Reshaping a nanobody against MecI

The target is the bacterial methicillin resistance regulatory protein MecI.

Target sequence: MSDHQPIKPTETELEILQILWEHGPQTVRFVNEKQNEMKEVGYTTTLKIMQIMAEKNFIAADKTNRSHVYQALLPEEATQKQLLDKFLDTTFRGSAMKLVMQALGNHRTSEEELNQIRNLLDKLEGGQK

Starting nanobody, numbered sequentially along the chain: EVQLLESGGGLVQPGGSLRLSCAASGFPIGNFVMSWVRQAPGKGPEWVSGIITINNKTYYADSVKGRFTISRDNSKNTLYLQMNSLRAEDTAVYYCARSWLLGGKFVVDYRGQGTLVTVSS

A model of the two together, with the target as the first chain:
Amino acid sequence: MSDHQPIKPTETELEILQILWEHGPQTVRFVNEKQNEMKEVGYTTTLKIMQIMAEKNFIAADKTNRSHVYQALLPEEATQKQLLDKFLDTTFRGSAMKLVMQALGNHRTSEEELNQIRNLLDKLEGGQK
Amino acid sequence: EVQLLESGGGLVQPGGSLRLSCAASGFPIGNFVMSWVRQAPGKGPEWVSGIITINNKTYYADSVKGRFTISRDNSKNTLYLQMNSLRAEDTAVYYCARSWLLGGKFVVDYRGQGTLVTVSS
């Protein structure tokens, strides 16, 4: 019987996954440099976290060379949905309406983006009957 | 935009071989886990094989182990499935899939339109 648990990356693990999703497979050095664009993070800290992430099967390593290269294994969309759901629960008390209204009210939204939102809403209304 | 285009299917006799190809565009396959899924007539989808592209680690369903070989060529952005010793029960539409590894299972995020493999006397 497989031990199926919800995927629950930490905030820092999600940060590292986002770097790997955006840039593809990368070394610890590369990931650490990207983290340092946002905040100060020591190289050995990034290394230890990525080693733990590999043990958790969040990422996989190619260890054939001196500088190991890591690939994200976790699904981007499902993981991002988990982030959104957690944020929704903790900040908006589970109200998707409040989250959507806040996001739209605080951001400039292009005409193309507005059309995409309208299309999504139409699909949701068509599916609910 | 992500596209996966399978080819190489056809009619083959039992014991024969086919090689399927999947041309990917809109993303580099080297950034993902890649897989093959098949769907026999009147049945649900069945995972066939997967590959972790960074370390070339391969995985196979028990029903195809020893007969099928998954491979990839990152420079051509192409995934392959070599199918040997084909059996009637291998008849299905075969889909190339961009995937992830979640809890030890391959989870499909995109798949192509498929290519039909028919194994018949």

Every structure and binding outcome described here comes from computational prediction, not measurement.

The binder's Leu102, in CDR3, rests against target Ile7 and Pro75. Does p.Leu102Trp favour binding or disfavour it? The prediction favours it, and this variant becomes the best design so far. Tryptophan keeps both contacts and also reaches target Leu74 and the helix residues Ala78, Thr79 and Gln82. A broad aromatic ring probably covers the nonpolar patch around Ile7 and Pro75 better than leucine does.

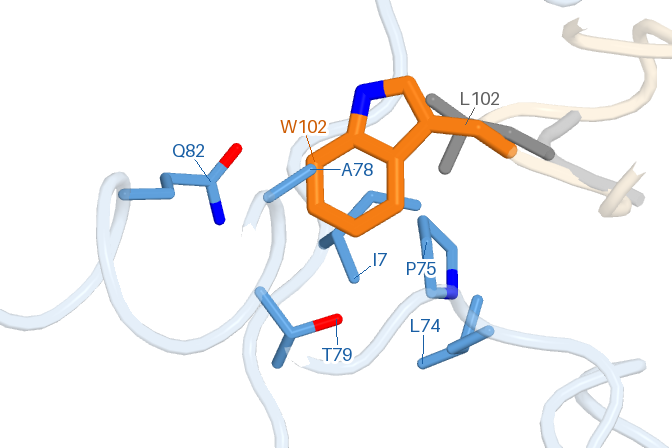
The p.Leu102Trp replacement near target Ile7, Leu74, Pro75, Ala78, Thr79 and Gln82, with the old side chain gray, the new one orange and target residues blue. Here and below, any dashes link polar atoms that lie close in one sampled model; the text goes by what most predictions agree on, which may be fewer bonds.

In CDR2, Ile54 touches target Pro25, Ala60, Asp62, Val69, Tyr70 and Gln71, with a backbone hydrogen bond to Gln71, while binder Asn56 has no lasting contact. Which way does p.Ile54Val/p.Asn56Gly move predicted binding? Upward, and both replacements are carried forward.

The smaller Val54 retains Pro25, Ala60, Gln71 and the hydrogen bond, and Gly56 stays off the target. Binder Ile52 now meets target Ala60 and binder Asn55 meets target Ala61 and Asp62, although Trp102 loses target Leu74. Less bulk and a more flexible backbone may let the loop settle against the target's strand, but neither replacement can be credited alone.

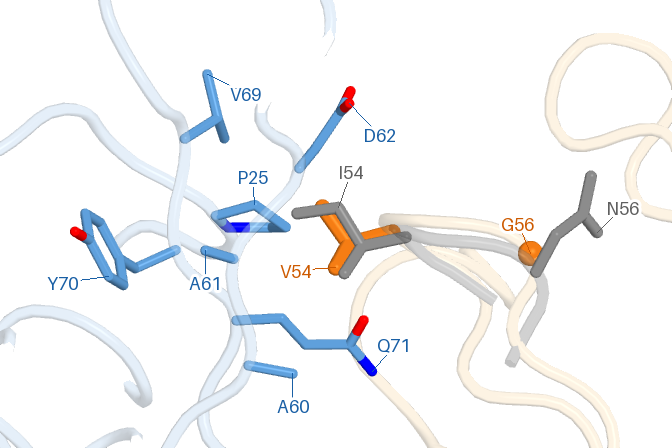
The p.Ile54Val/p.Asn56Gly replacements near target Pro25, Ala60 to Asp62 and Val69 to Gln71.

In CDR1, Gly30 only grazes target Pro25 and Gln71, and Val33 lightly brushes target Gln71 and Leu73. Would p.Gly30Asp/p.Val33Ser compromise the binder's hold? Yes, severely, according to the prediction, so the pair is dropped. No reliable bound arrangement emerges, leaving no contacts to explain the loss. The added charge or the removal of a valine that supports the loops could be responsible.

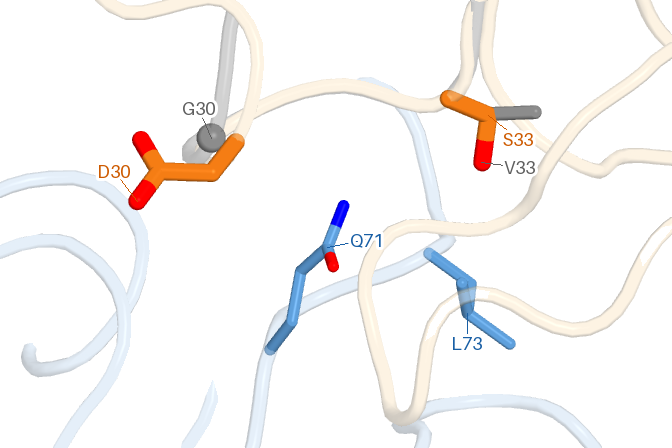
The p.Gly30Asp/p.Val33Ser variant overlaid on the earlier design's pose, with target Gln71 and Leu73.

Trp100, in CDR3, lies against target Trp21, Leu73, Leu74 and Pro75. What does p.Trp100Tyr do to binding? It is predicted to impair it greatly, and tryptophan stays. Tyrosine touches target Pro75 and Ala78 but loses Trp21 and both leucines. Its smaller ring and polar hydroxyl seem a poor match for this hydrophobic surface.

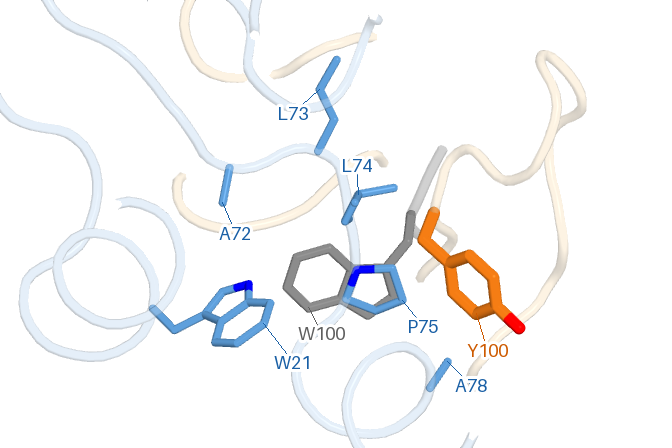
The p.Trp100Tyr replacement near target Trp21, Ala72 to Pro75 and Ala78.

Asn55, in CDR2, sits against target Ala61 and Asp62 and hydrogen-bonds to the backbone of Ala61. Before p.Asn55Phe goes on an order sheet, should we expect it to hurt binding? Yes, predicted binding suffers badly, and asparagine is kept. The variant cannot be placed on the target with confidence. Phenylalanine's side chain cannot make that hydrogen bond, and its bulk may also crowd the strand.

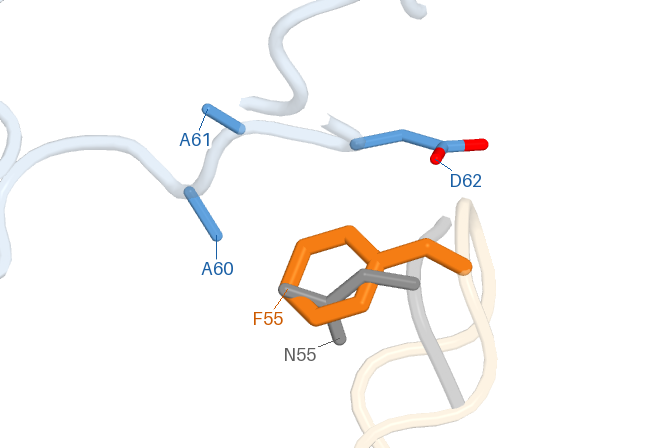
The p.Asn55Phe replacement with target Ala60, Ala61 and Asp62.

Asn31, in CDR1, skims target Gly24, Pro25, Gln71 and Ala72, while binder Asn55 still holds the backbone of target Ala61. Briefly, what of p.Asn31Ser/p.Asn55Asp and binding? Predicted binding weakens, and neither replacement is kept.

Ser31 skims the same residues, but Asp55 loses the hydrogen bond and only brushes target Ala60 to Asp62. Binder Ile52 also loses Ala60, and Val54 loses Pro25. Repulsion between Asp55 and target Asp62 is a plausible cause, though the paired change leaves this unproven.

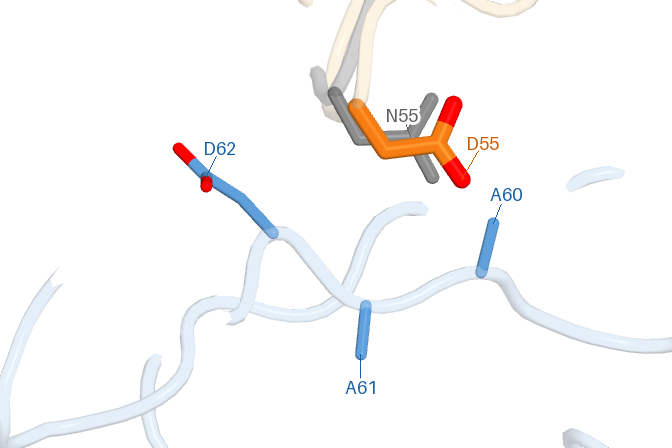
The p.Asn55Asp replacement with target Ala60, Ala61 and Asp62.

Binder Gly30 lies just within reach of target Pro25 and Gln71. Does p.Gly30His favour binding or disfavour it? Neither, the prediction suggests, so glycine remains. Histidine settles against Pro25 and binder Trp102 regains target Leu74, showing that extra contacts need not make a better design.

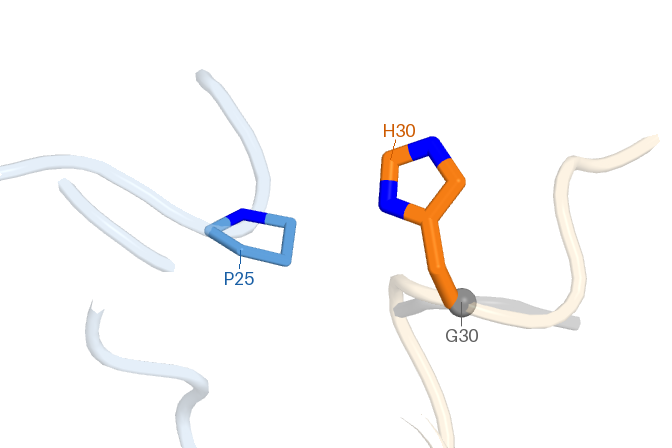
The p.Gly30His replacement with target Pro25.

Val108, in CDR3, makes no consistent contact with MecI. In which direction, if any, does p.Val108Phe shift binding? No real shift is predicted, and valine stays. Phenylalanine also remains off the target, which probably explains the indifference. Elsewhere, binder Asn31 gains contact with target Pro25, and Asn55 stops leaning on target Ala61.

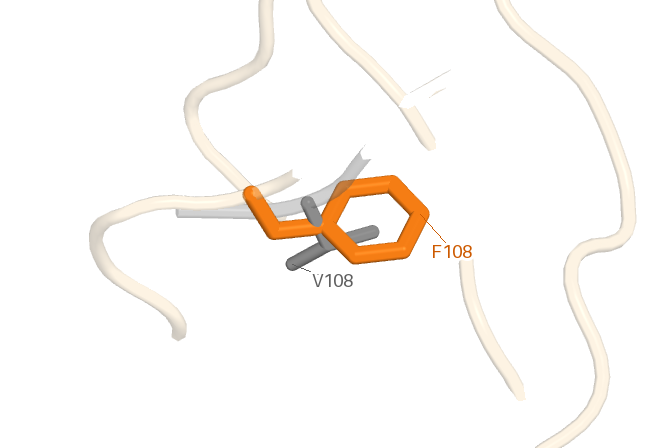
The p.Val108Phe replacement, with no target residue near enough to be drawn.

In the best design so far, Trp102 touches target Asp3, Ile7, Pro75, Ala78, Thr79 and Gln82. Would p.Trp102Tyr loosen the binder's hold? Unlikely: the modelled hold is about the same, and tryptophan is retained. Tyrosine covers target Ile7, Leu74 and Pro75 without the helix contacts, while binder Asn55 eases off target Ala61. An aromatic ring over the nonpolar patch therefore seems to matter more than reaching the helix.

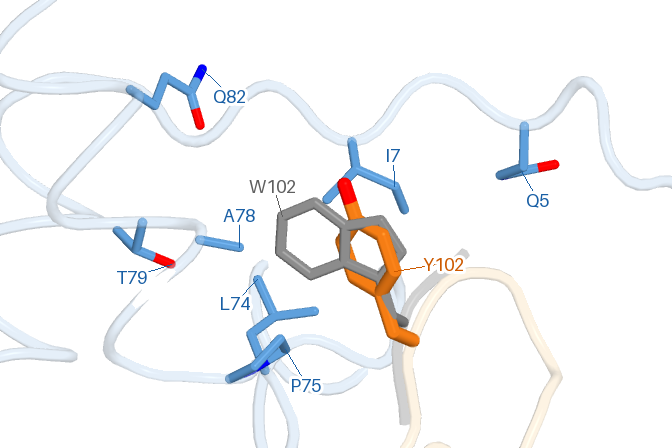
The p.Trp102Tyr replacement near target Ile7, Leu74, Pro75, Ala78, Thr79 and Gln82.

Gly103, in CDR3, has only a glancing contact with target Ile7. What does p.Gly103Ala do to binding? It leaves predicted binding essentially unchanged and is not adopted. Alanine merely brushes target Asp3 and Ile7, and binder Asn55 again eases off target Ala61. The added methyl group probably buries too little surface to matter.

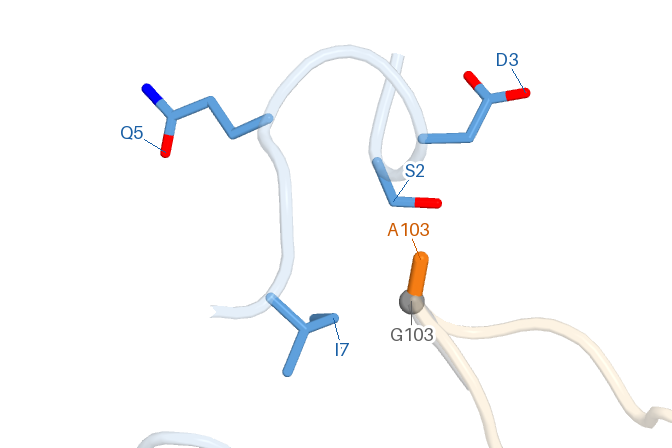
The p.Gly103Ala replacement near target Ser2, Asp3, Gln5 and Ile7.

The replacement p.Gly103Ile puts a larger, branched side chain where that same glycine grazes target Ile7. Should anyone ordering it expect binding to suffer? No, it is computed to be essentially neutral, and glycine stays. Isoleucine does make firm contact with Ile7, but this position appears to tolerate nonpolar bulk without rewarding it.

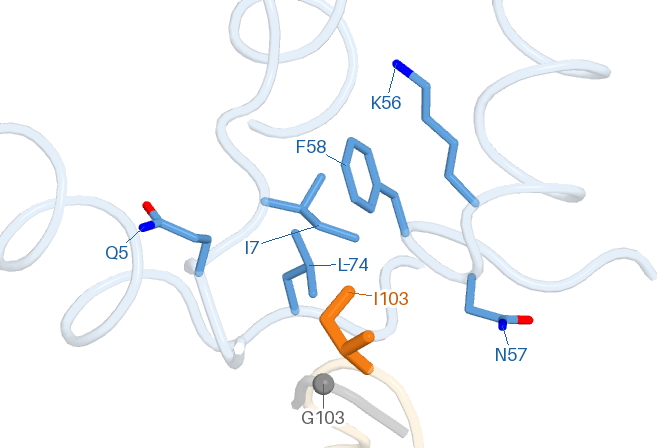
The p.Gly103Ile replacement near target Gln5, Ile7, Lys56 to Phe58 and Leu74.

Binder Val54 nestles against target Pro25, Ala60 and Gln71, with its backbone bonded to Gln71, while Trp102 spans target Ile7, Pro75 and the adjoining helix. In short, how does p.Val54Asn/p.Trp102Tyr affect binding? It sharply impairs predicted binding and is set aside.

There is no trustworthy model of the complex to inspect. Since p.Trp102Tyr alone is about neutral, suspicion falls on Asn54, which would put a polar amide against the nonpolar Pro25 and Ala60. A combined effect remains possible.

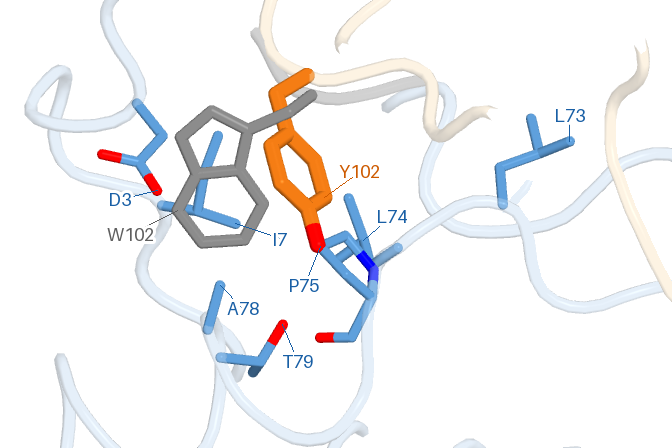
The p.Trp102Tyr replacement, with the variant overlaid on the earlier design's pose, near target Asp3, Ile7, Leu73 to Pro75, Ala78 and Thr79.

Binder Asn31 makes only faint contact with target Gly24, Pro25, Gln71 and Ala72. Does p.Asn31Trp favour binding or disfavour it? It is predicted to favour it, and this variant becomes the best design so far.

Tryptophan lies along target Glu22, His23, Gly24 and Pro25, where a helix runs into a loop. Binder Trp100 gains target Ala72, while Val54 loses Pro25 and Asn55 eases off target Ala61 but keeps its hydrogen bond. The flat ring probably covers surface that asparagine is too small to use, helped by the lack of a side chain on Gly24.

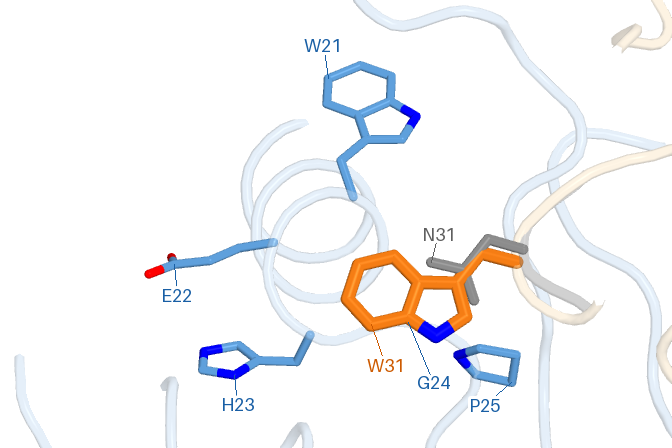
The p.Asn31Trp replacement near target Trp21, Glu22, His23, Gly24 and Pro25.

Binder Val54 now touches target Ala60, Asp62 and Gln71, and Asn55 touches Asp62 while bonding to the backbone of target Ala61. Which way does binding move with p.Val54Tyr/p.Asn55His? Steeply downward in the prediction, so both are discarded. Without a dependable bound structure, the cause is uncertain. Two rings may overcrowd this closely fitted loop, and histidine may fail to reproduce asparagine's hydrogen bond.

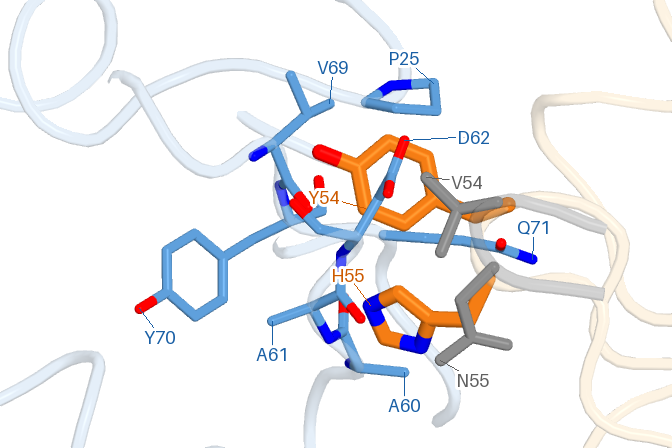
The p.Val54Tyr/p.Asn55His variant overlaid on the earlier design's pose, with target Pro25, Ala60 to Asp62 and Val69 to Gln71.

Leu101, in CDR3, rests on target Leu73, and their backbones share a hydrogen bond. Would p.Leu101Lys compromise the hold? Probably not: predicted binding is about the same, and leucine is kept. Lysine preserves both interactions, while binder Val54 regains target Pro25 and Trp102 loses target Thr79. The backbone bond needs no particular side chain, and lysine's hydrocarbon stem can plausibly stand in for leucine.

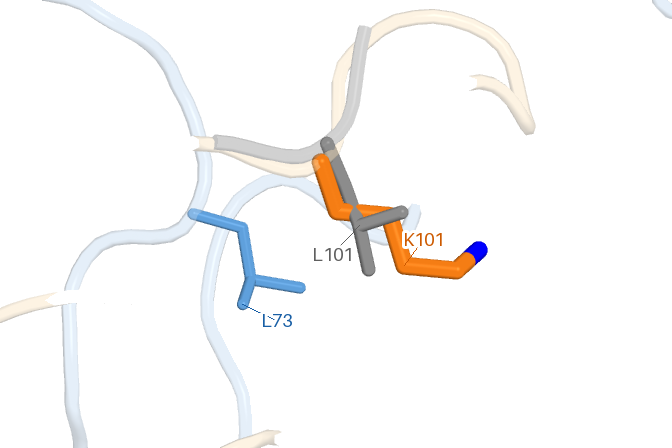
The p.Leu101Lys replacement with target Leu73.

The best design overall carries p.Asn31Trp/p.Ile54Val/p.Asn56Gly/p.Leu102Trp. It is predicted to bind far better than the starting nanobody, and its interface is modelled with confidence.

Final sequence: EVQLLESGGGLVQPGGSLRLSCAASGFPIGWFVMSWVRQAPGKGPEWVSGIITVNGKTYYADSVKGRFTISRDNSKNTLYLQMNSLRAEDTAVYYCARSWLWGGKFVVDYRGQGTLVTVSS

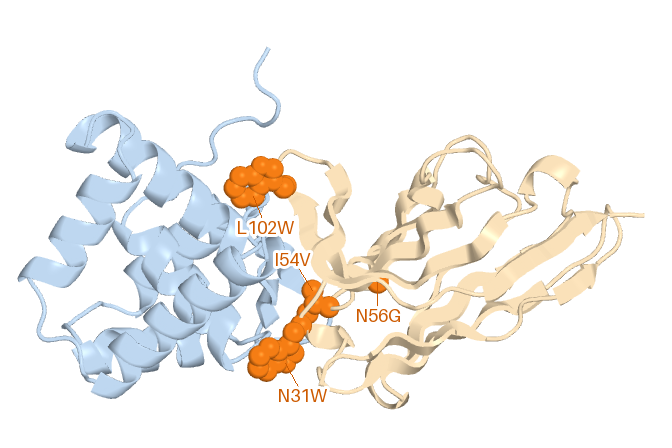
The whole final complex, with MecI pale blue, the binder pale orange and the side chains that differ from the start as orange spheres.

Against MecI, the predictions favour broad aromatic side chains at binder positions 31, 100 and 102. Trp31 covers target Glu22 to Pro25, and Trp100 covers target Trp21 and Ala72 to Pro75. Either tryptophan or tyrosine serves at 102, over target Ile7 and Pro75. In CDR2 they favour a compact nonpolar residue at 54, with valine tested together with Gly56, and asparagine at 55 to bond with the backbone of target Ala61. Binder Ile52 adds nonpolar contact with target Ala60 and Leu73, while backbone hydrogen bonds tie Phe32 and Val54 to target Gln71, and Leu101 to Leu73.

The predictions argue against tyrosine at 100 and phenylalanine at 55. Paired replacements also warn, less specifically, against polar or bulky residues at 54, aspartate or histidine at 55, and Asp30 combined with Ser33. Histidine at 30, lysine at 101 and added nonpolar bulk at 103 or 108 are tolerated but bring no predicted gain.